# A nanobody against the transcriptional regulator WhiB

The starting design is a nanobody that lies against WhiB, a transcriptional regulator from Actinomycetota, using both its loops and one face of its framework. All structures and binding outcomes here are predictions drawn from a modeled interface, not measurements.

Target, possibly a single domain: MDDWRDHAACRHEDPDLFFPIGTTGPTLVQTEQAKAVCRRCSVQEQCLRWAVDTGQFIGIWGGTSENERRALRRRAG

Starting nanobody: QVQLVESGGGLVQAGGSLRLSCTASGYSVSDYVMAWYRQAPGKERELVAAIARSGRIGYADSVKGRFTISRDNTKNTVSLQMDSLKPEDTAVYYCNANAGHGRDDWGAQFWGQGTQVTVSS

Folding the sequences together gives this model.
């Protein structure tokens, strides 16, 4: 395991928090809660870079949703 | 070694039904976030339905009310019941597993080879 993962704030949260599923109001709240954890995470940038580089599809990684990461890939292309 | 095998695809007339199955080996489906994605020719792969490790379920807006995802831990399968099928549902359907955050296998993901669903008018 890389050193940065040991410092991730999400290790101390409910793992399901980062997998909001659906389009309802509670799911939107969950998405913002997950992003808030990532915003306070000292390794957010490392996590985001890793998620983009490894092609993560589902889930909130590095403060980003699946659609946001798809947009990042299209611009970097 | 995690392996996912999809089955149940085929040709069906509009308004018909199909049931897809994804059988996992090498791990329990309850330990992963399990999802169905689909990809039509010339389009990006899109999420169809998912079931979280806790059992929470969600759907894409385009299939809500028509598709039902379920998990059977005794058979180690995740299924997608597809009713009221439309031609725009035509795609290759893929099963996906994701380990998630905070595990030794951090974010490991696995894909099946896909099963074709064709809905004729």
């Amino acid at each position: 395991m890389d050193d940065w993962r040991d410092h991730a704030a999400c290790r101390h949260e409910d793992p399901d928090l980062f997998f909001p599923i659906g389009t309802t109001g509670p799911t939107l709240v969950q998405t913002e809660q997950a992003k808030a954890v990532c915003r306070r995470c000292s390794v957010q940038e490392q996590c985001l870079r890793w998620a983009v580089d490894t092609g993560q599809f589902i889930g909130i990684w590095g403060g980003t949703s699946e659609n946001e990461r798809r947009a990042l890939r299209r611009r970097a292309g | 070694q995690v392996q996912l095998v999809e089955s149940g695809g085929g040709l069906v007339q509009a308004g018909g039904s199909l049931r897809l199955s994804c059988t996992a080996s090498g791990y329990s489906v309850s330990d992963y976030v399990m999802a169905w994605y689909r990809q039509a020719p010339g389009k990006e792969r899109e999420l169809v339905a998912a079931i979280a490790r806790s059992g929470r379920i969600g759907y894409a807006d385009s299939v809500k009310g028509r598709f039902t995802i379920s998990r059977d831990n005794t058979k180690n399968t995740v299924s997608l019941q597809m009713d009221s099928l439309k031609p725009e549902d035509t795609a290759v359907y893929y099963c996906n597993a994701n380990a998630g955050h905070g595990r030794d296998d951090w974010g490991a993901q696995f894909w099946g080879q896909g099963t074709q669903v064709t809905v004729s008018s």

Numbering is sequential along each chain, not by an antibody scheme. In the binder's CDR3, W106 sits among target W4, R5, A8, C10, R11, W50 and W61, while H101 meets target C10, F18, F19 and W61. Framework Y37, R45 and W111 gather around target F57, and framework E44 forms salt bridges with target R70 and R74. CDR2 lies along target P15, D16 and I21.

## Across the binding loops

In trial 1, the D31->L/A52->L/N98->T variant is predicted to be a stronger binder than the start. In CDR2, A52 only grazes the target, whereas the longer leucine rests against target D16 and F19. In CDR3, T98 keeps the contact with target I58 but gives up asparagine's hydrogen bond to target Q56. Position 31 in CDR1 makes no lasting contact either way.

Binder V33 and L47 also pick up target I58 and I21, respectively, while binder R53 leaves target P15. Better hydrophobic packing is a plausible cause, though no single substitution can take the credit. All three carry forward.

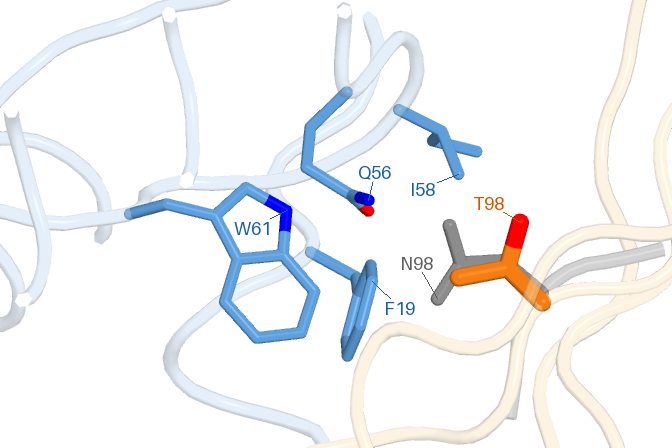
N98->T near target F19, Q56, I58 and W61, with the old side chain gray, the new one orange and target residues blue. Only one of the repeated predictions is pictured each time, with dashes for its possible hydrogen bonds; some don't hold up in repeat predictions, and the text doesn't count them.

Trial 2 models L52->V/D104->N/G107->F, which appears to leave binding about the same. The shorter V52 loses target F19, and position 104 in CDR3 still just brushes target R11. F107 trades glycine's backbone hydrogen bond to target Q56 for packing against target W4, R5, R11, W50 and W61, while binder W106 loses target W4 and A8. The neighboring rings may be competing for one surface. The running best stays.

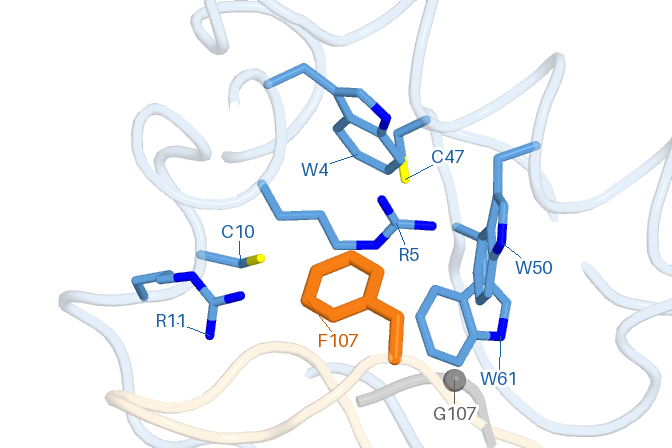
G107->F beside target W4, R5, R11, W50 and W61.

In trial 3, the modeled interaction of the R56->K variant roughly keeps the strength of the running best. This CDR2 arginine hydrogen bonds to target Q30, whereas lysine keeps the charge but only skims target D16. The bond seems to contribute little, and arginine stays.

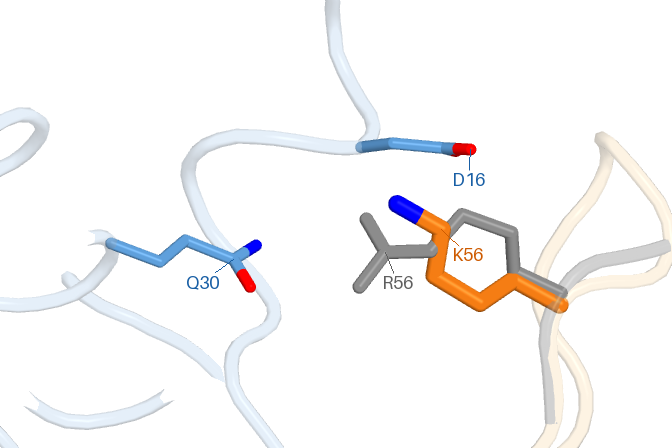
R56->K with target D16 and Q30.

Once T98->E is in the sequence, in trial 4, affinity is expected to be lower. Glutamate still touches target I58 and adds a hydrogen bond to target W61, but binder Y37 loses target E66 and binder L47 loses target I21. Those losses, and the cost of stripping water from a carboxylate in hydrophobic surroundings, may outweigh the new bond. Threonine stays.

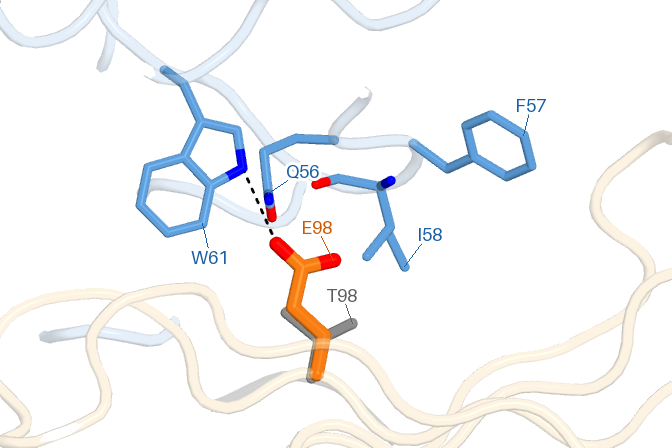
T98->E among target Q56, F57, I58 and W61.

## CDR1 and CDR2

In trial 5, Y32->F is predicted to be favorable for binding. Neither ring at this CDR1 position holds a contact with the target, and binder V33 actually loses target I58, so the contacts do not explain the gain. Removing the hydroxyl might change how the loop settles. F32 joins the running best.

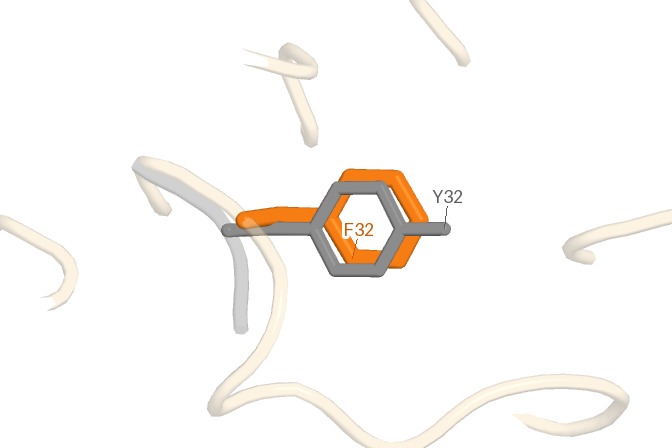
Y32->F, with no target residue close enough to draw.

Trial 6 makes R56->K on this new background, and it is likely a wash. Here the arginine forms a salt bridge with target D16, which lysine hardly reaches. Position 56 has now given up two different polar contacts without an evident penalty, perhaps because water competes well for them. Arginine is retained.

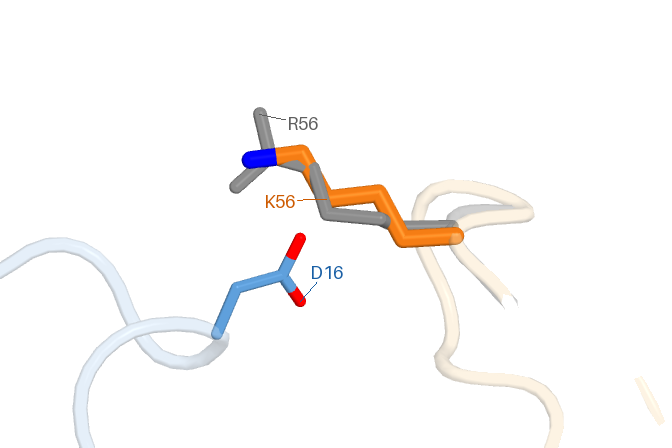
R56->K next to target D16.

## CDR3 and its neighbors at the hydrophobic surface

In trial 7, the T98->N/H101->F/W106->F variant is predicted to be a weaker binder than the running best. N98 recovers its hydrogen bond to target Q56. F101 keeps histidine's packing partners and gains a backbone hydrogen bond to target R11, but its nonpolar ring cannot keep the bond to the backbone of target I60. F106 covers much the same patch as tryptophan with a smaller ring. Any of the three could contribute to the loss, and none is kept.

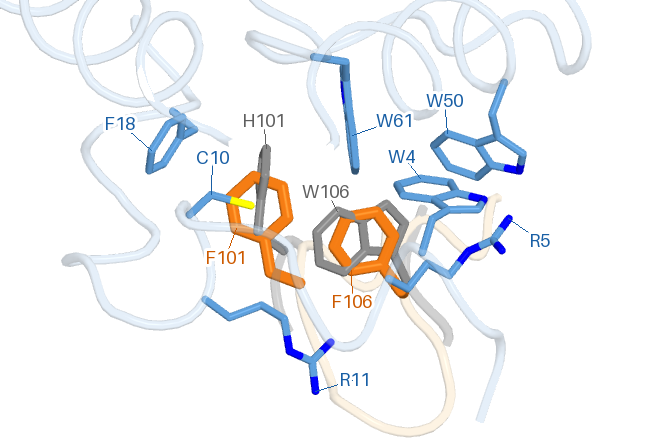
W106->F and H101->F against target W4, R5, C10, R11, F18, W50 and W61.

Trial 8 models G100->D in CDR3, and binding appears essentially unaffected. Glycine is marginally in touch with target F19 and W61, while aspartate lies against target P15 and F19. Elsewhere, binder V33 regains target I58 and binder D104 pairs with target R11, but packing on target I21, W50 and Q56 is reduced. The gains and losses plausibly cancel, and glycine stays.

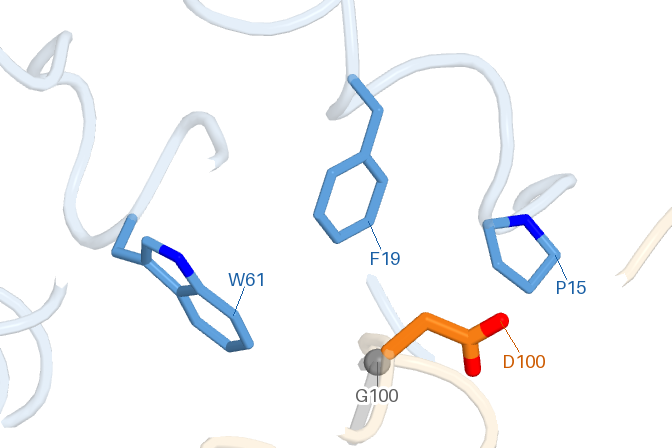
G100->D near target P15, F19 and W61.

In trial 9, the modeled interaction of the A35->F variant loses a great deal of strength. Alanine, at the end of CDR1, scarcely reaches target I58. Phenylalanine presses against it, and both binder Y37's hydrogen bond to that residue's backbone and binder T98's contact with it disappear. The ring probably wedges apart a closely fitted region, so A35 remains.

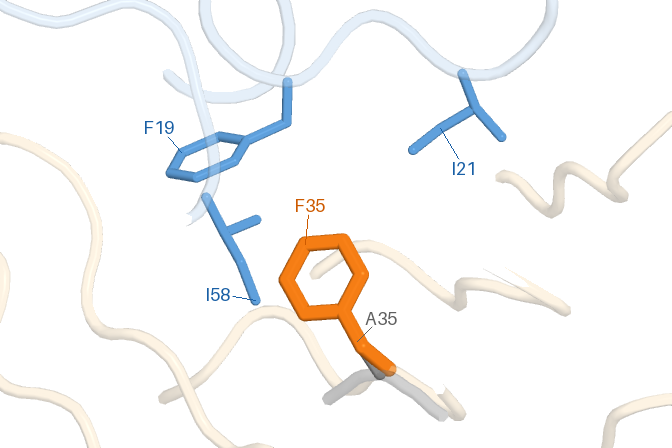
A35->F with target F19, I21 and I58.

With L52->Y/G102->A/D104->G in place, in trial 10, predicted affinity is much lower. Y52 keeps leucine's partners and adds target I21 and a hydrogen bond to the backbone of target F19. In CDR3, position 102 loses a glancing contact with target R11, and position 104 is free of the target before and after. Binder R103 gains a salt bridge to target D6, but binder H101 loses its bond to target I60.

The contacts alone do not account for so large a drop. Removing one glycine and adding another may reshape CDR3, though the tyrosine cannot be excluded as a cause. All three are dropped.

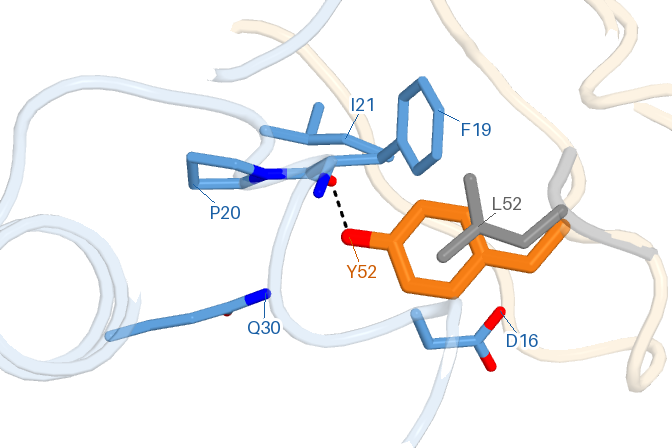
L52->Y beside target D16, F19, P20, I21 and Q30.

In trial 11, A99->P is computed to be unfavorable for binding. This CDR3 position loses only a faint touch on target W61, but farther along the loop G107 loses its backbone hydrogen bond to target Q56. Proline restricts the backbone and may shift the loop in a way that new polar contacts from binder D104 and Q109 do not repay. Alanine stays.

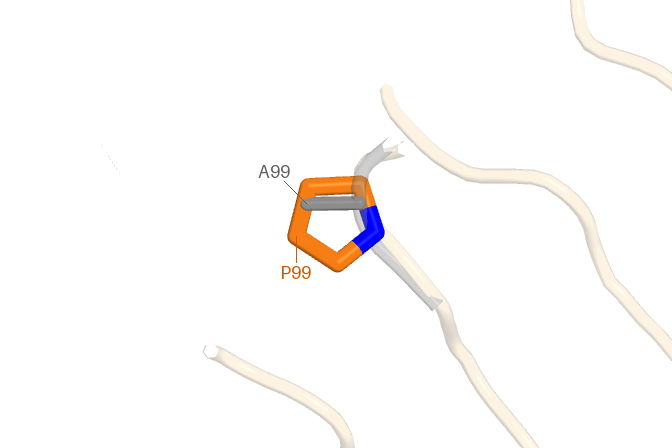
A99->P, with no target residue near enough to show.

G107->Y, in trial 12, is likely a setback for modeled binding. Tyrosine lies against target R5, W50 and W61, but the backbone bond to target Q56 goes, and binder W106 loses target W4, R5 and A8. As in trial 2, a ring here seems to crowd the tryptophan. That earlier variant broke even, perhaps through its different ring or its accompanying substitutions. Glycine is kept.

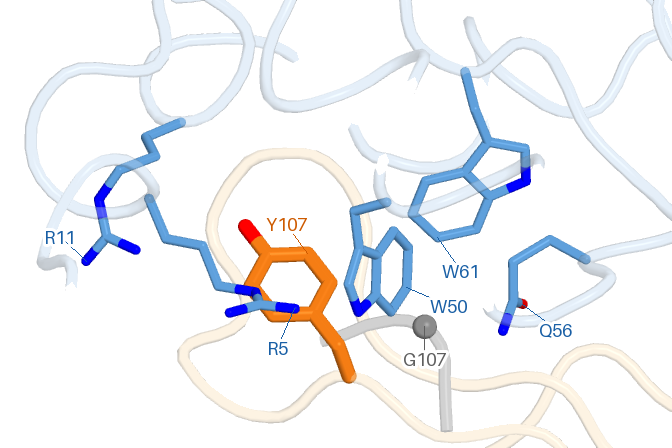
G107->Y among target R5, R11, W50, Q56 and W61.

## The far ends of the loops

In trial 13, the A35->M/Y59->M/G107->T variant is predicted to be a far weaker binder than the running best. It cannot be placed reliably on the target, so there are no new contacts to interpret. Beforehand, A35 sits near target I58, Y59 near target I21 and G22, and G107 bonds to target Q56. Added bulk at binder positions 35 and 107 is a reasonable suspect given trials 9 and 12, but this remains a guess. Nothing carries forward.

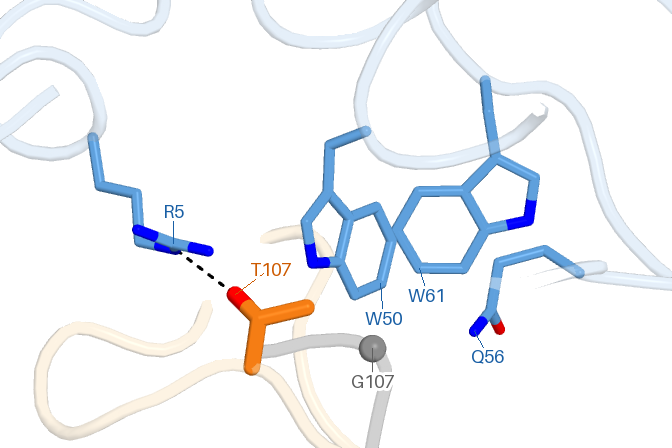
G107->T with target R5, W50, Q56 and W61.

Trial 14 models Y59->F in CDR2, and it appears to leave binding where it was. Both rings merely skim target I21 and G22, and the hydroxyl has no evident partner on the target, which would explain why it is dispensable. The running best keeps tyrosine.

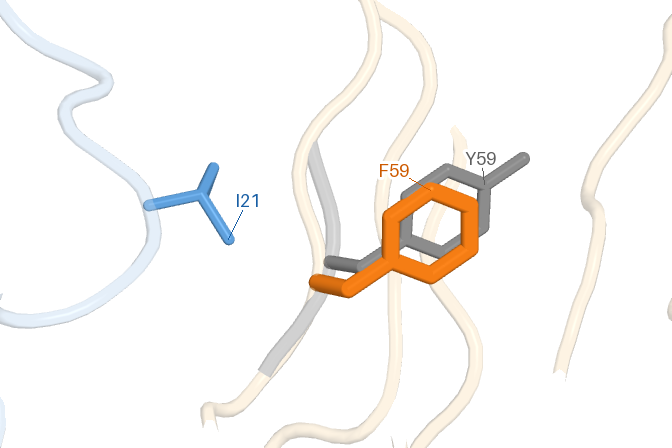
Y59->F next to target I21.

In trial 15, the computed interaction of the W106->F variant loses strength against the running best. Phenylalanine keeps most of the tryptophan's neighbors and adds a backbone hydrogen bond to target R5, but no longer reaches target W50. The phenylalanine in trial 7 does reach it, and that variant also falls behind, so the indole's broader surface may matter more than any one contact. W106 stays.

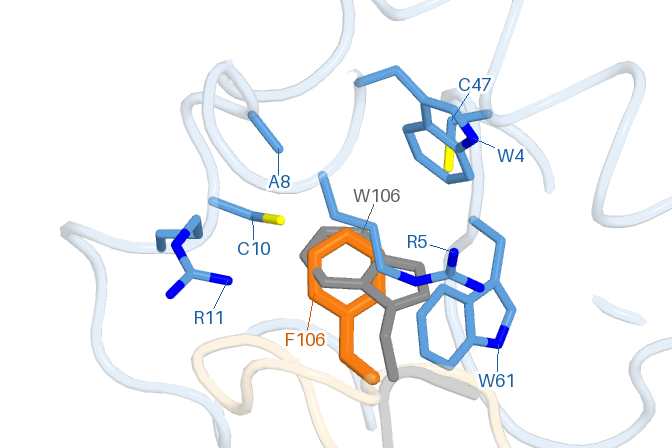
W106->F among target W4, R5, A8, C10, R11 and W61.

Once A108->L is in the sequence, in trial 16, affinity is expected to be higher. Neither side chain at this CDR3 position stays in contact with the target, yet the loop's other contacts shift. Binder R103 settles against target D3 and D6. Binder H101 gains a backbone hydrogen bond to target R11 while losing target F19 and its bond to target I60. Leucine may act indirectly by supporting a different loop conformation, and it is kept.

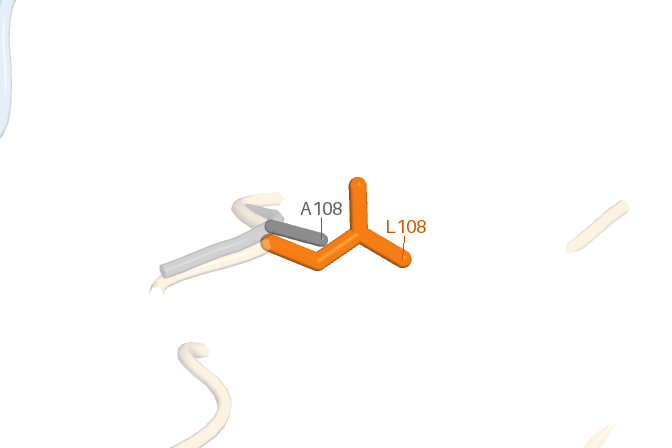
A108->L, with no target residue within drawing distance.

## The whole interface

The overall best design carries D31->L/Y32->F/A52->L/N98->T/A108->L and is predicted to bind far better than the start, with a confidently modeled interface.

Final nanobody: QVQLVESGGGLVQAGGSLRLSCTASGYSVSLFVMAWYRQAPGKERELVAAILRSGRIGYADSVKGRFTISRDNTKNTVSLQMDSLKPEDTAVYYCNATAGHGRDDWGLQFWGQGTQVTVSS

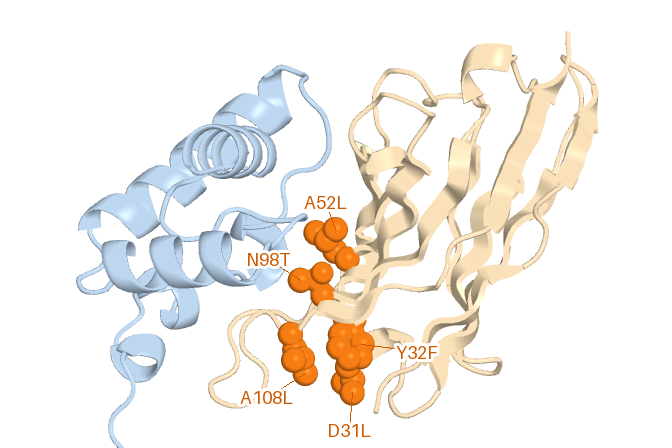
The final complex, with the target pale blue, the binder pale orange and the side chains that differ from the start as orange spheres.

The predictions favor a binder with tryptophan at 106, spanning the patch around target W4, W50 and W61, and H101 alongside it. Framework Y37, R45 and W111 enclose target F57, and an acidic E44 faces target R70 and R74, although no trial varies these framework positions. Leucine at 52 against target F19 and threonine at 98 against target I58 are favored as part of a group with L31. Binder F32 and L108 each help without steady target contact, while positions 56 and 59 tolerate conservative changes.

The predictions argue against bulk at binder position 35, a negative charge at 98, proline at 99 and a smaller ring at 106, and nothing tried at 107 improves on glycine. On this target, a larger side chain readily finds new contacts, but they bring no predicted gain in the trials where they displace those of binder Y37 or W106.